# Minibinder side chains against a DsrE family protein

The target is a DsrE family protein from Candidatus Lokiarchaeota. Its site is a largely nonpolar helical surface, bordered by strands, loops and several charged side chains.

Target sequence: MIDSVIIVCDNSPIGKNSAAEAVRLGSGFIALGEIIDCEIIFRGDAVLLFSKHIDPTKVKMDPLDEVVEMADLSDLPISLIDKDLEDLGLMKEDLVDYENLGIISHAEMIKKIEAASTCFRI

Starting minibinder, 88 residues: GEEELKALEKQLKKIRNGFKLFKEFLKRHGDDEEAAEAAAELFAQAIEYKRKEGSPSSLILAEELKKKLKEIFELHPELTEKYKKYTQ

All structures and binding effects here are computed, and only experiments could confirm them. Each design is compared with the parent sequence, meaning the best one so far, and its changes are dropped unless stated otherwise.

## The helical binding face

What is the verdict on L42M with L65P: help, hindrance or neither?

Result: A predicted hindrance. In the parent, binder Leu42 on helix 2 rests against target Phe29 and Ile36, while binder Leu65 on helix 3 grazes target Leu32. The variant cannot be placed reliably. Proline may disrupt helix 3, but the two effects cannot be separated.

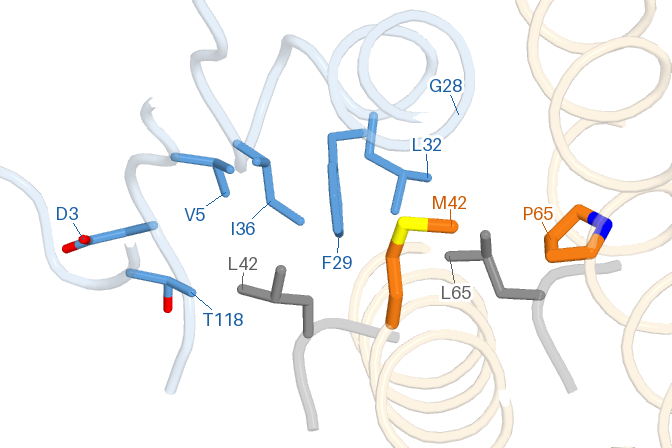
L42M and L65P near target Phe29, Leu32 and Ile36, with old side chains gray, new ones orange and target residues blue. The close-ups each come from a single predicted structure, whose polar contacts are dashed; a bond that most other predictions lack is treated as absent in the text.

Does G18Y make the binder stickier?

Result: No, it is predicted to be less sticky. Binder Gly18, on helix 1, lightly touches target Ser27, Gly28 and Ala31. No dependable complex emerges with tyrosine, perhaps because its ring lacks room.

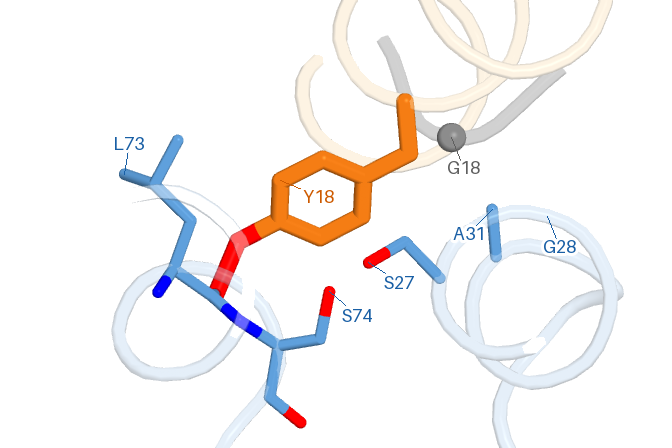
G18Y beside target Ser27, Gly28 and Ala31.

Is I15V with F22G a gain or a loss?

Result: A loss, as modelled. On the parent's helix 1, Ile15 brushes target Ala31 and Phe22 covers target Leu25, Gly28 and Phe29. The variant's placement is uncertain. Removing the ring plausibly costs nonpolar contact, though I15V may contribute.

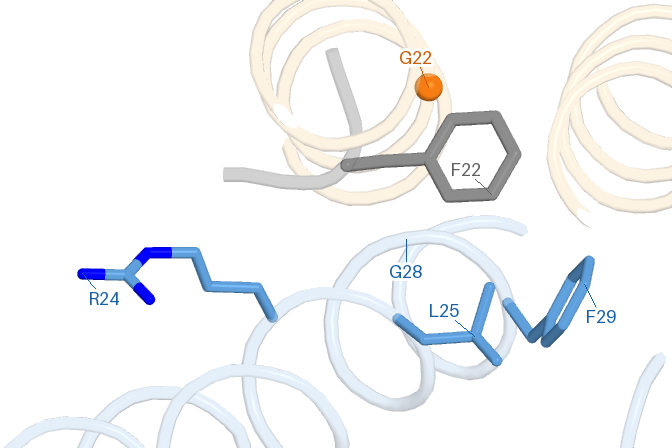
F22G, overlaid on the parent's pose, near target Leu25, Gly28 and Phe29.

Does the F22Y design hold the target more tightly?

Result: Seemingly not; its predicted grip loosens. Tyrosine adds only a hydroxyl to the ring facing target Leu25, Gly28 and Phe29, yet no clear binding arrangement results. This spot may tolerate extra length or polarity poorly.

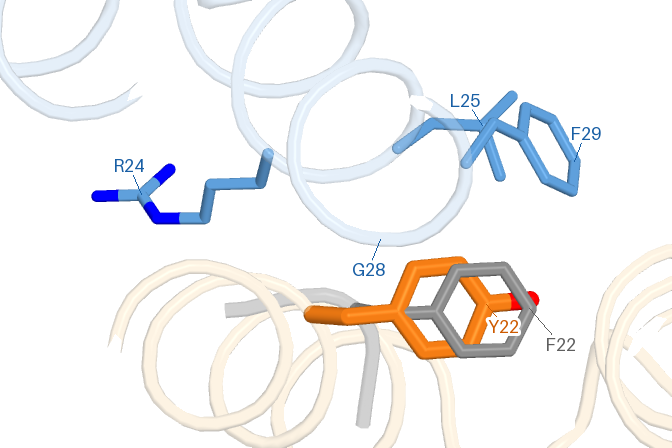
F22Y beside target Leu25, Gly28 and Phe29.

Is F22R with Y49W deleterious to binding?

Result: Yes, deleterious in the prediction. Binder Phe22 loses its ring, and Tyr49, which lies against target Ile35 in the parent, grows larger. Arginine's charge probably suits the patch around target Leu25 poorly, but without a trustworthy structure or separate changes, the cause stays open.

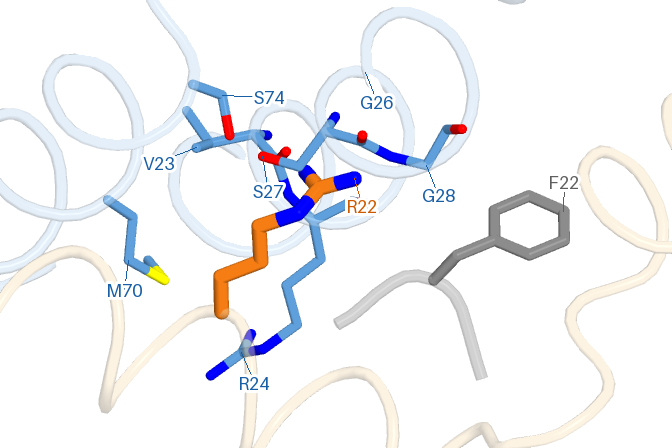
F22R, overlaid on the parent's pose, near target Arg24, Ser27 and Met70.

## The edges of the site

Does A35M help binding, hinder it, or neither?

Result: It is expected to hinder. Binder Ala35, on helix 2, only skims target Phe120. Methionine might crowd that ring, although the complex is too uncertain to show this.

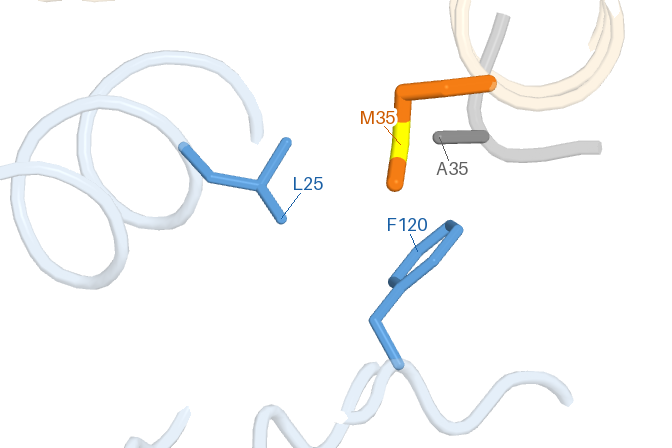
A35M near target Leu25 and Phe120.

Does N17Y make the binder stickier?

Result: Yes, stickier by prediction. Binder Asn17, on helix 1, has no stable partner, whereas tyrosine reaches target Leu73, plausibly sheltering its nonpolar surface. Binder Lys14 also gains a salt bridge to target Asp75, and binder Gly18 a backbone hydrogen bond to target Gly28. N17Y joins the parent sequence.

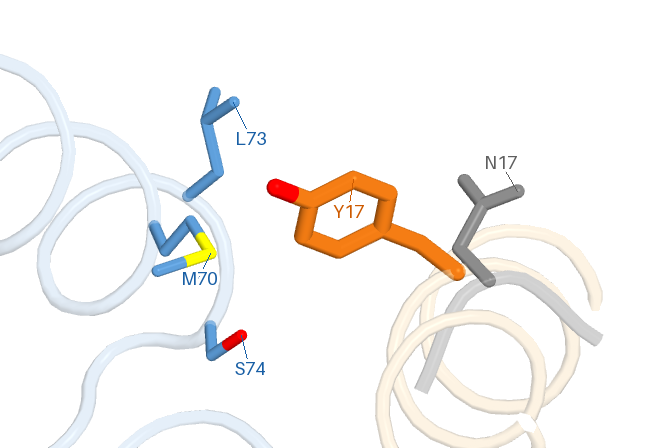
N17Y beside target Met70, Leu73 and Ser74.

Is Q45L a gain or a loss?

Result: Seemingly neither; a computed wash. Binder Gln45, on helix 2, grazes target Ile2 and Asp3, while leucine settles against target Ile35. Elsewhere, binder Arg28 stops packing against target Glu21, which may offset the new contact.

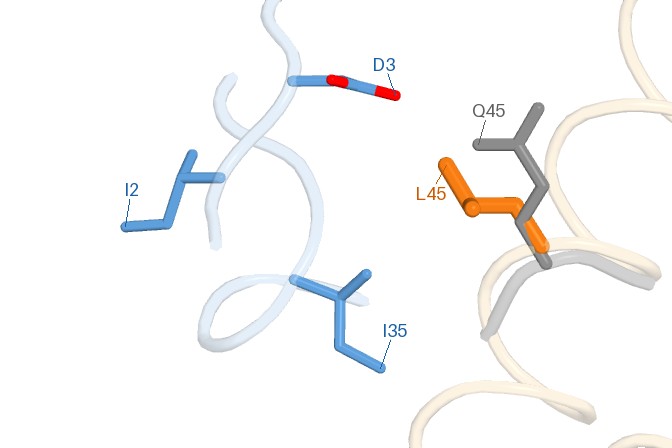
Q45L near target Ile2, Asp3 and Ile35.

## Along the target's central helix

Does the F43D design hold on more tightly?

Result: No; its predicted grip loosens greatly. Binder Phe43, on helix 2, leans on target Leu32, and the aspartate variant finds no convincing placement. A charge beside leucine probably gives up water without gaining a polar partner.

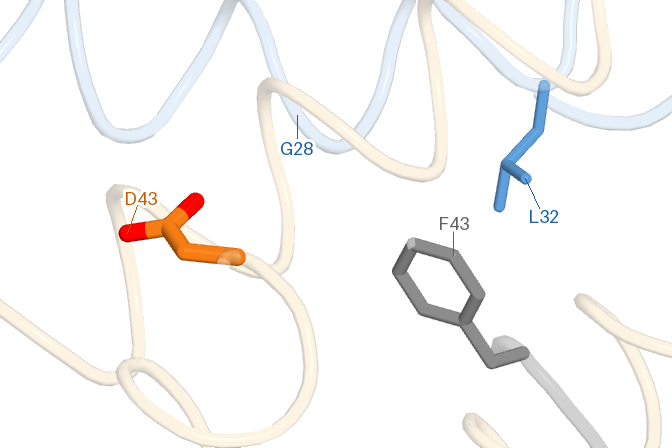
F43D, overlaid on the parent's pose, near target Gly28 and Leu32.

Is F22M deleterious to binding?

Result: No; it is predicted to be highly advantageous. Binder Met22 keeps phenylalanine's contacts with target Leu25 and Gly28, and its backbone now hydrogen-bonds to that of target Arg24. Binder Ala38, Glu41 and Leu42 gain contacts with target Phe29, Ile2 and Leu32, respectively. A slimmer, flexible, still nonpolar side chain may let both helices seat better, although binder Arg28 and Lys50 lose packing against target Glu21 and Ile35. F22M is carried forward.

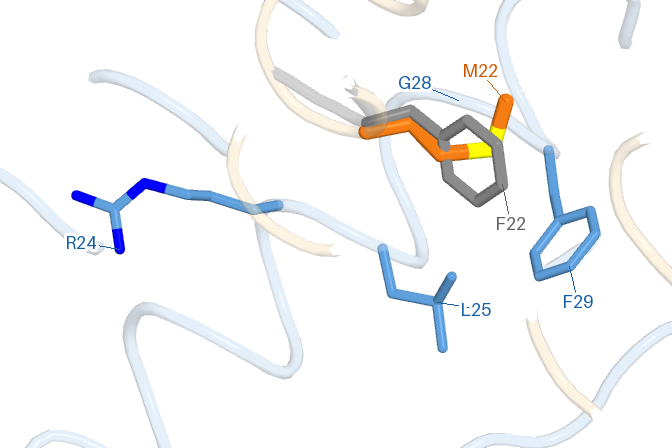
F22M among target Arg24, Leu25, Gly28 and Phe29.

Is L21D with E41I a help, a hindrance or neither?

Result: A large predicted hindrance. Binder Leu21, on helix 1, nestles against target Arg24, Ser27 and Met70. Aspartate forms a salt bridge with Arg24 but sits near the target's negative Glu21. The binder shifts, losing the backbone hydrogen bonds from Gly18 and Met22 and the Tyr17 contact with target Leu73. Binder position 41 meets target Ile2 either way, so suspicion falls on L21D, though this pair cannot establish that.

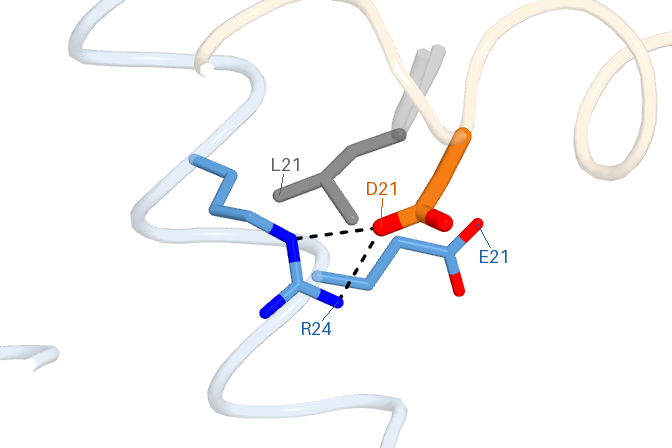
L21D near target Glu21 and Arg24, with the parent overlaid on the new pose.

## Helix 2 and the charged rim

Does E41Q with L42A make the binder stickier?

Result: Yes, stickier as modelled. Binder Gln41 keeps glutamate's contact with target Ile2. Binder Ala42 retains target Phe29 but gives up Leu32 and Ile36, while binder Tyr49 gains target Glu34. Less charge, less bulk or both may ease the fit of helix 2. Both changes enter the parent sequence.

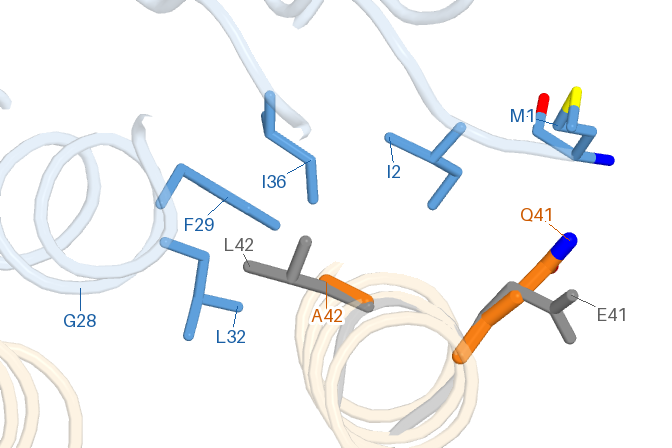
E41Q and L42A near target Ile2, Phe29, Leu32 and Ile36.

Is A46I with L65I a gain or a loss?

Result: Neither, by prediction. Binder Ile46 keeps alanine's contact with target Leu32 and adds Ile35, while binder position 65 loses its faint touch on Leu32. The added contact brings no evident benefit in this pairing.

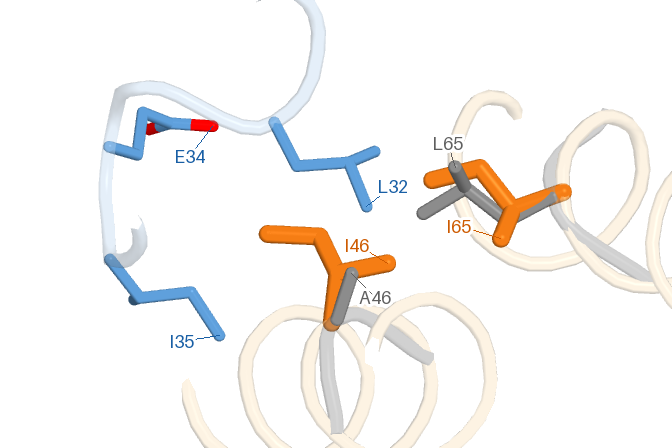
A46I and L65I with target Leu32, Glu34 and Ile35.

Does the R28Q design hold the target more tightly?

Result: Seemingly not; its computed grip stays similar. Binder Arg28, at the end of helix 1, forms a salt bridge with target Glu21 but lies near the target's positive Arg24. Glutamine scarcely reaches Glu21, so lost attraction and relieved repulsion may cancel. Binder Met22 also picks up contact with target Leu25.

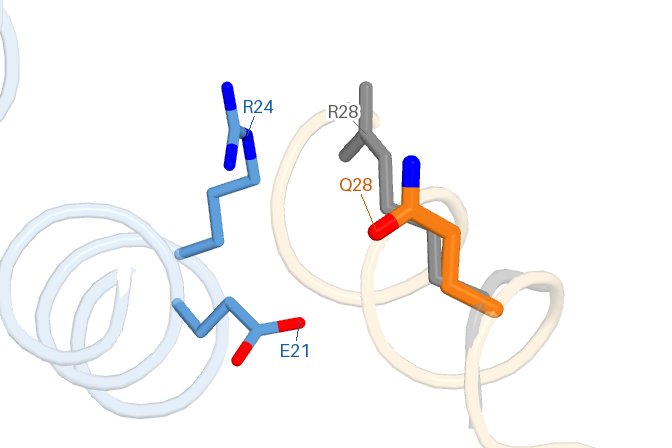
R28Q beside target Glu21 and Arg24.

Is F43W deleterious to binding?

Result: No, it is modelled as neutral. Tryptophan preserves the contact with target Leu32 and extends to Gly28. A larger ring apparently fits, without adding much.

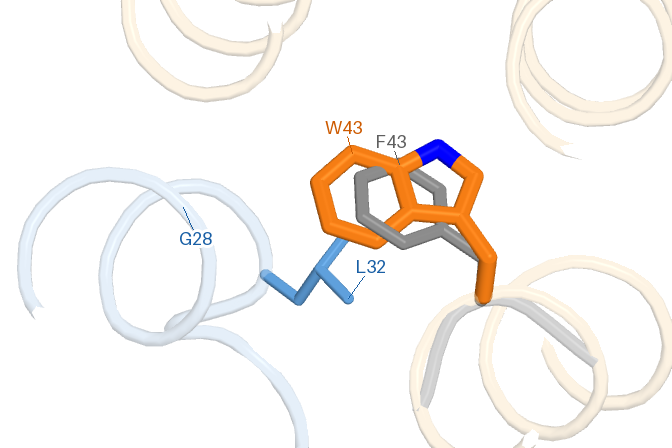
F43W beside target Gly28 and Leu32.

What is the verdict on F43L: help, hindrance or neither?

Result: Neither, really, in the prediction. Leucine only brushes target Leu32, but binder Phe19 now meets target Gly28, Ala31 and Leu32, possibly compensating. Taken with F43D and F43W, this suggests that nonpolar character matters more here than shape.

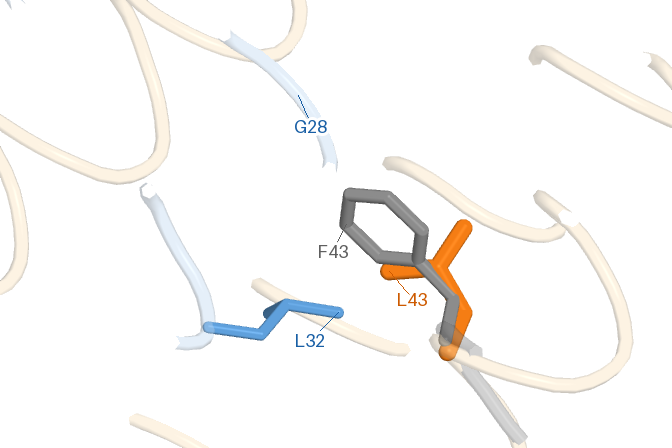
F43L beside target Gly28 and Leu32.

## The middle of helix 1 and the strand edge

Does L21R with M22P make the binder stickier?

Result: No, it is predicted to be far less sticky. In the parent, Leu21 contacts target Arg24, Ser27 and Met70, and Met22 lies over target Gly28 and Phe29. The variant has no reliable bound arrangement. Arginine may repel target Arg24, and proline may distort helix 1; either could contribute.

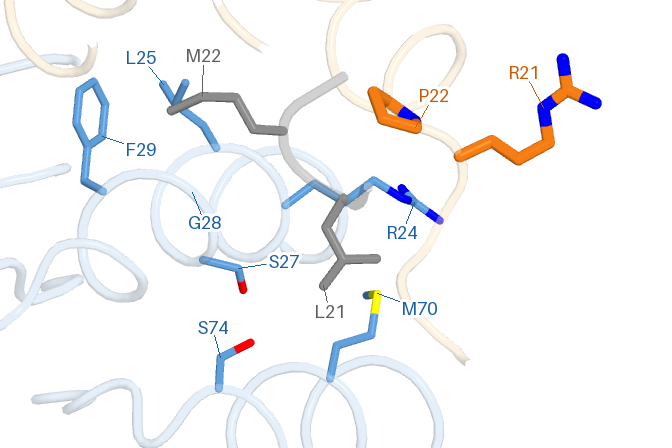
L21R and M22P, overlaid on the parent's pose, near target Arg24, Gly28, Phe29 and Met70.

Is L21D alone a gain or a loss?

Result: A large predicted loss. Aspartate again trades leucine's packing for a salt bridge to target Arg24, close to the like charge of target Glu21. The binder shifts, its Tyr17 leaves target Leu73 for Arg24 and Met70, and its Gly18 and Met22 lose their backbone hydrogen bonds to the target. L21D thus does harm without E41I, despite the new salt bridge.

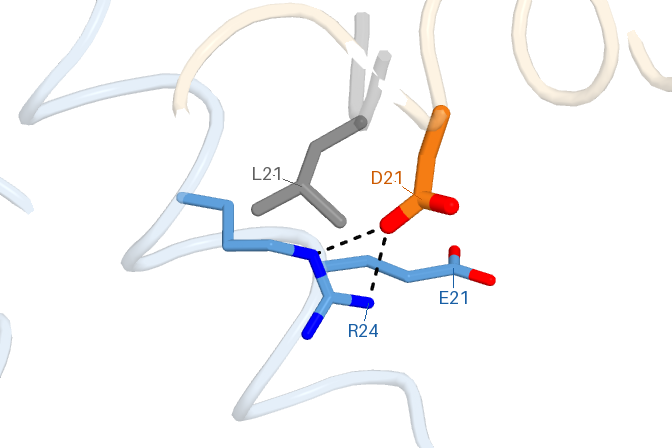
L21D beside target Glu21 and Arg24, with the parent overlaid on the new pose.

Does the E34W design hold on more tightly?

Result: Seemingly not; its expected grip stays similar. Binder Glu34, on helix 2, rests on target Phe120. Tryptophan keeps that contact and adds target Thr118, but binder Ala38 loses Phe120, so the design may simply exchange contacts.

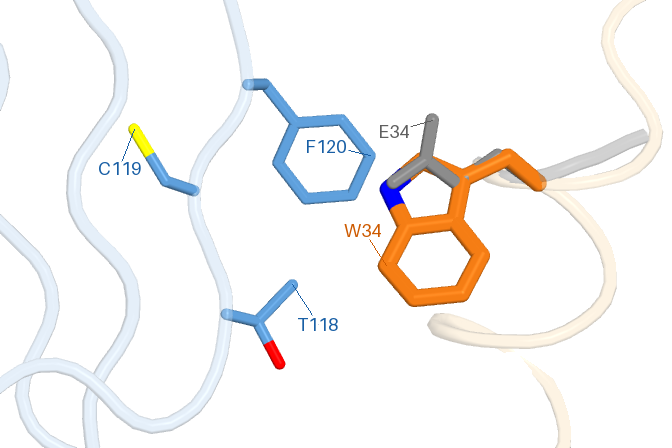
E34W beside target Thr118, Cys119 and Phe120.

## The whole interface

The best design carries N17Y, F22M, E41Q and L42A, and is predicted to bind far better than the start.

Final sequence: GEEELKALEKQLKKIRYGFKLMKEFLKRHGDDEEAAEAAAQAFAQAIEYKRKEGSPSSLILAEELKKKLKEIFELHPELTEKYKKYTQ

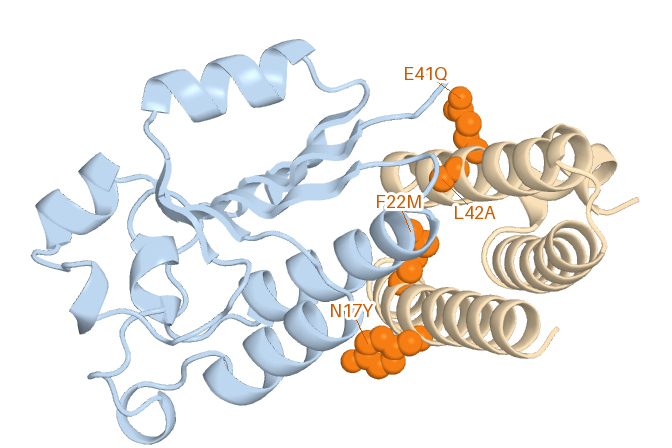
The final complex, with the target pale blue, the binder pale orange and side chains that differ from the start as orange spheres.

On binder helix 1, the predictions favor tyrosine at 17 against target Leu73, leucine at 21 against target Arg24, Ser27 and Met70, and flexible, nonpolar methionine at 22 over target Gly28 and Phe29. Glycine at 18 appears to let the backbones meet. Binder Lys14 and Glu24 supply salt bridges, and Phe25 covers target Leu25 and Ile122, though these positions are never varied.

On binder helix 2, they favor a nonpolar residue at 43 facing target Leu32, where phenylalanine, tryptophan and leucine fare alike. Alanine is preferred to methionine at 35, and Gln41 with Ala42 is favored as a pair. The changes tried at binder positions 28, 34, 45 and 46 make little predicted difference.

The predictions argue against aspartate at binder positions 21 and 43 and against tyrosine at 18 and 22. Less directly, since they appear only in paired changes, helical prolines, arginine at 21 or 22 and glycine at 22 also look unfavorable. Overall, this target appears to want well-fitted nonpolar side chains at the center of the interface, with charges kept to the rim.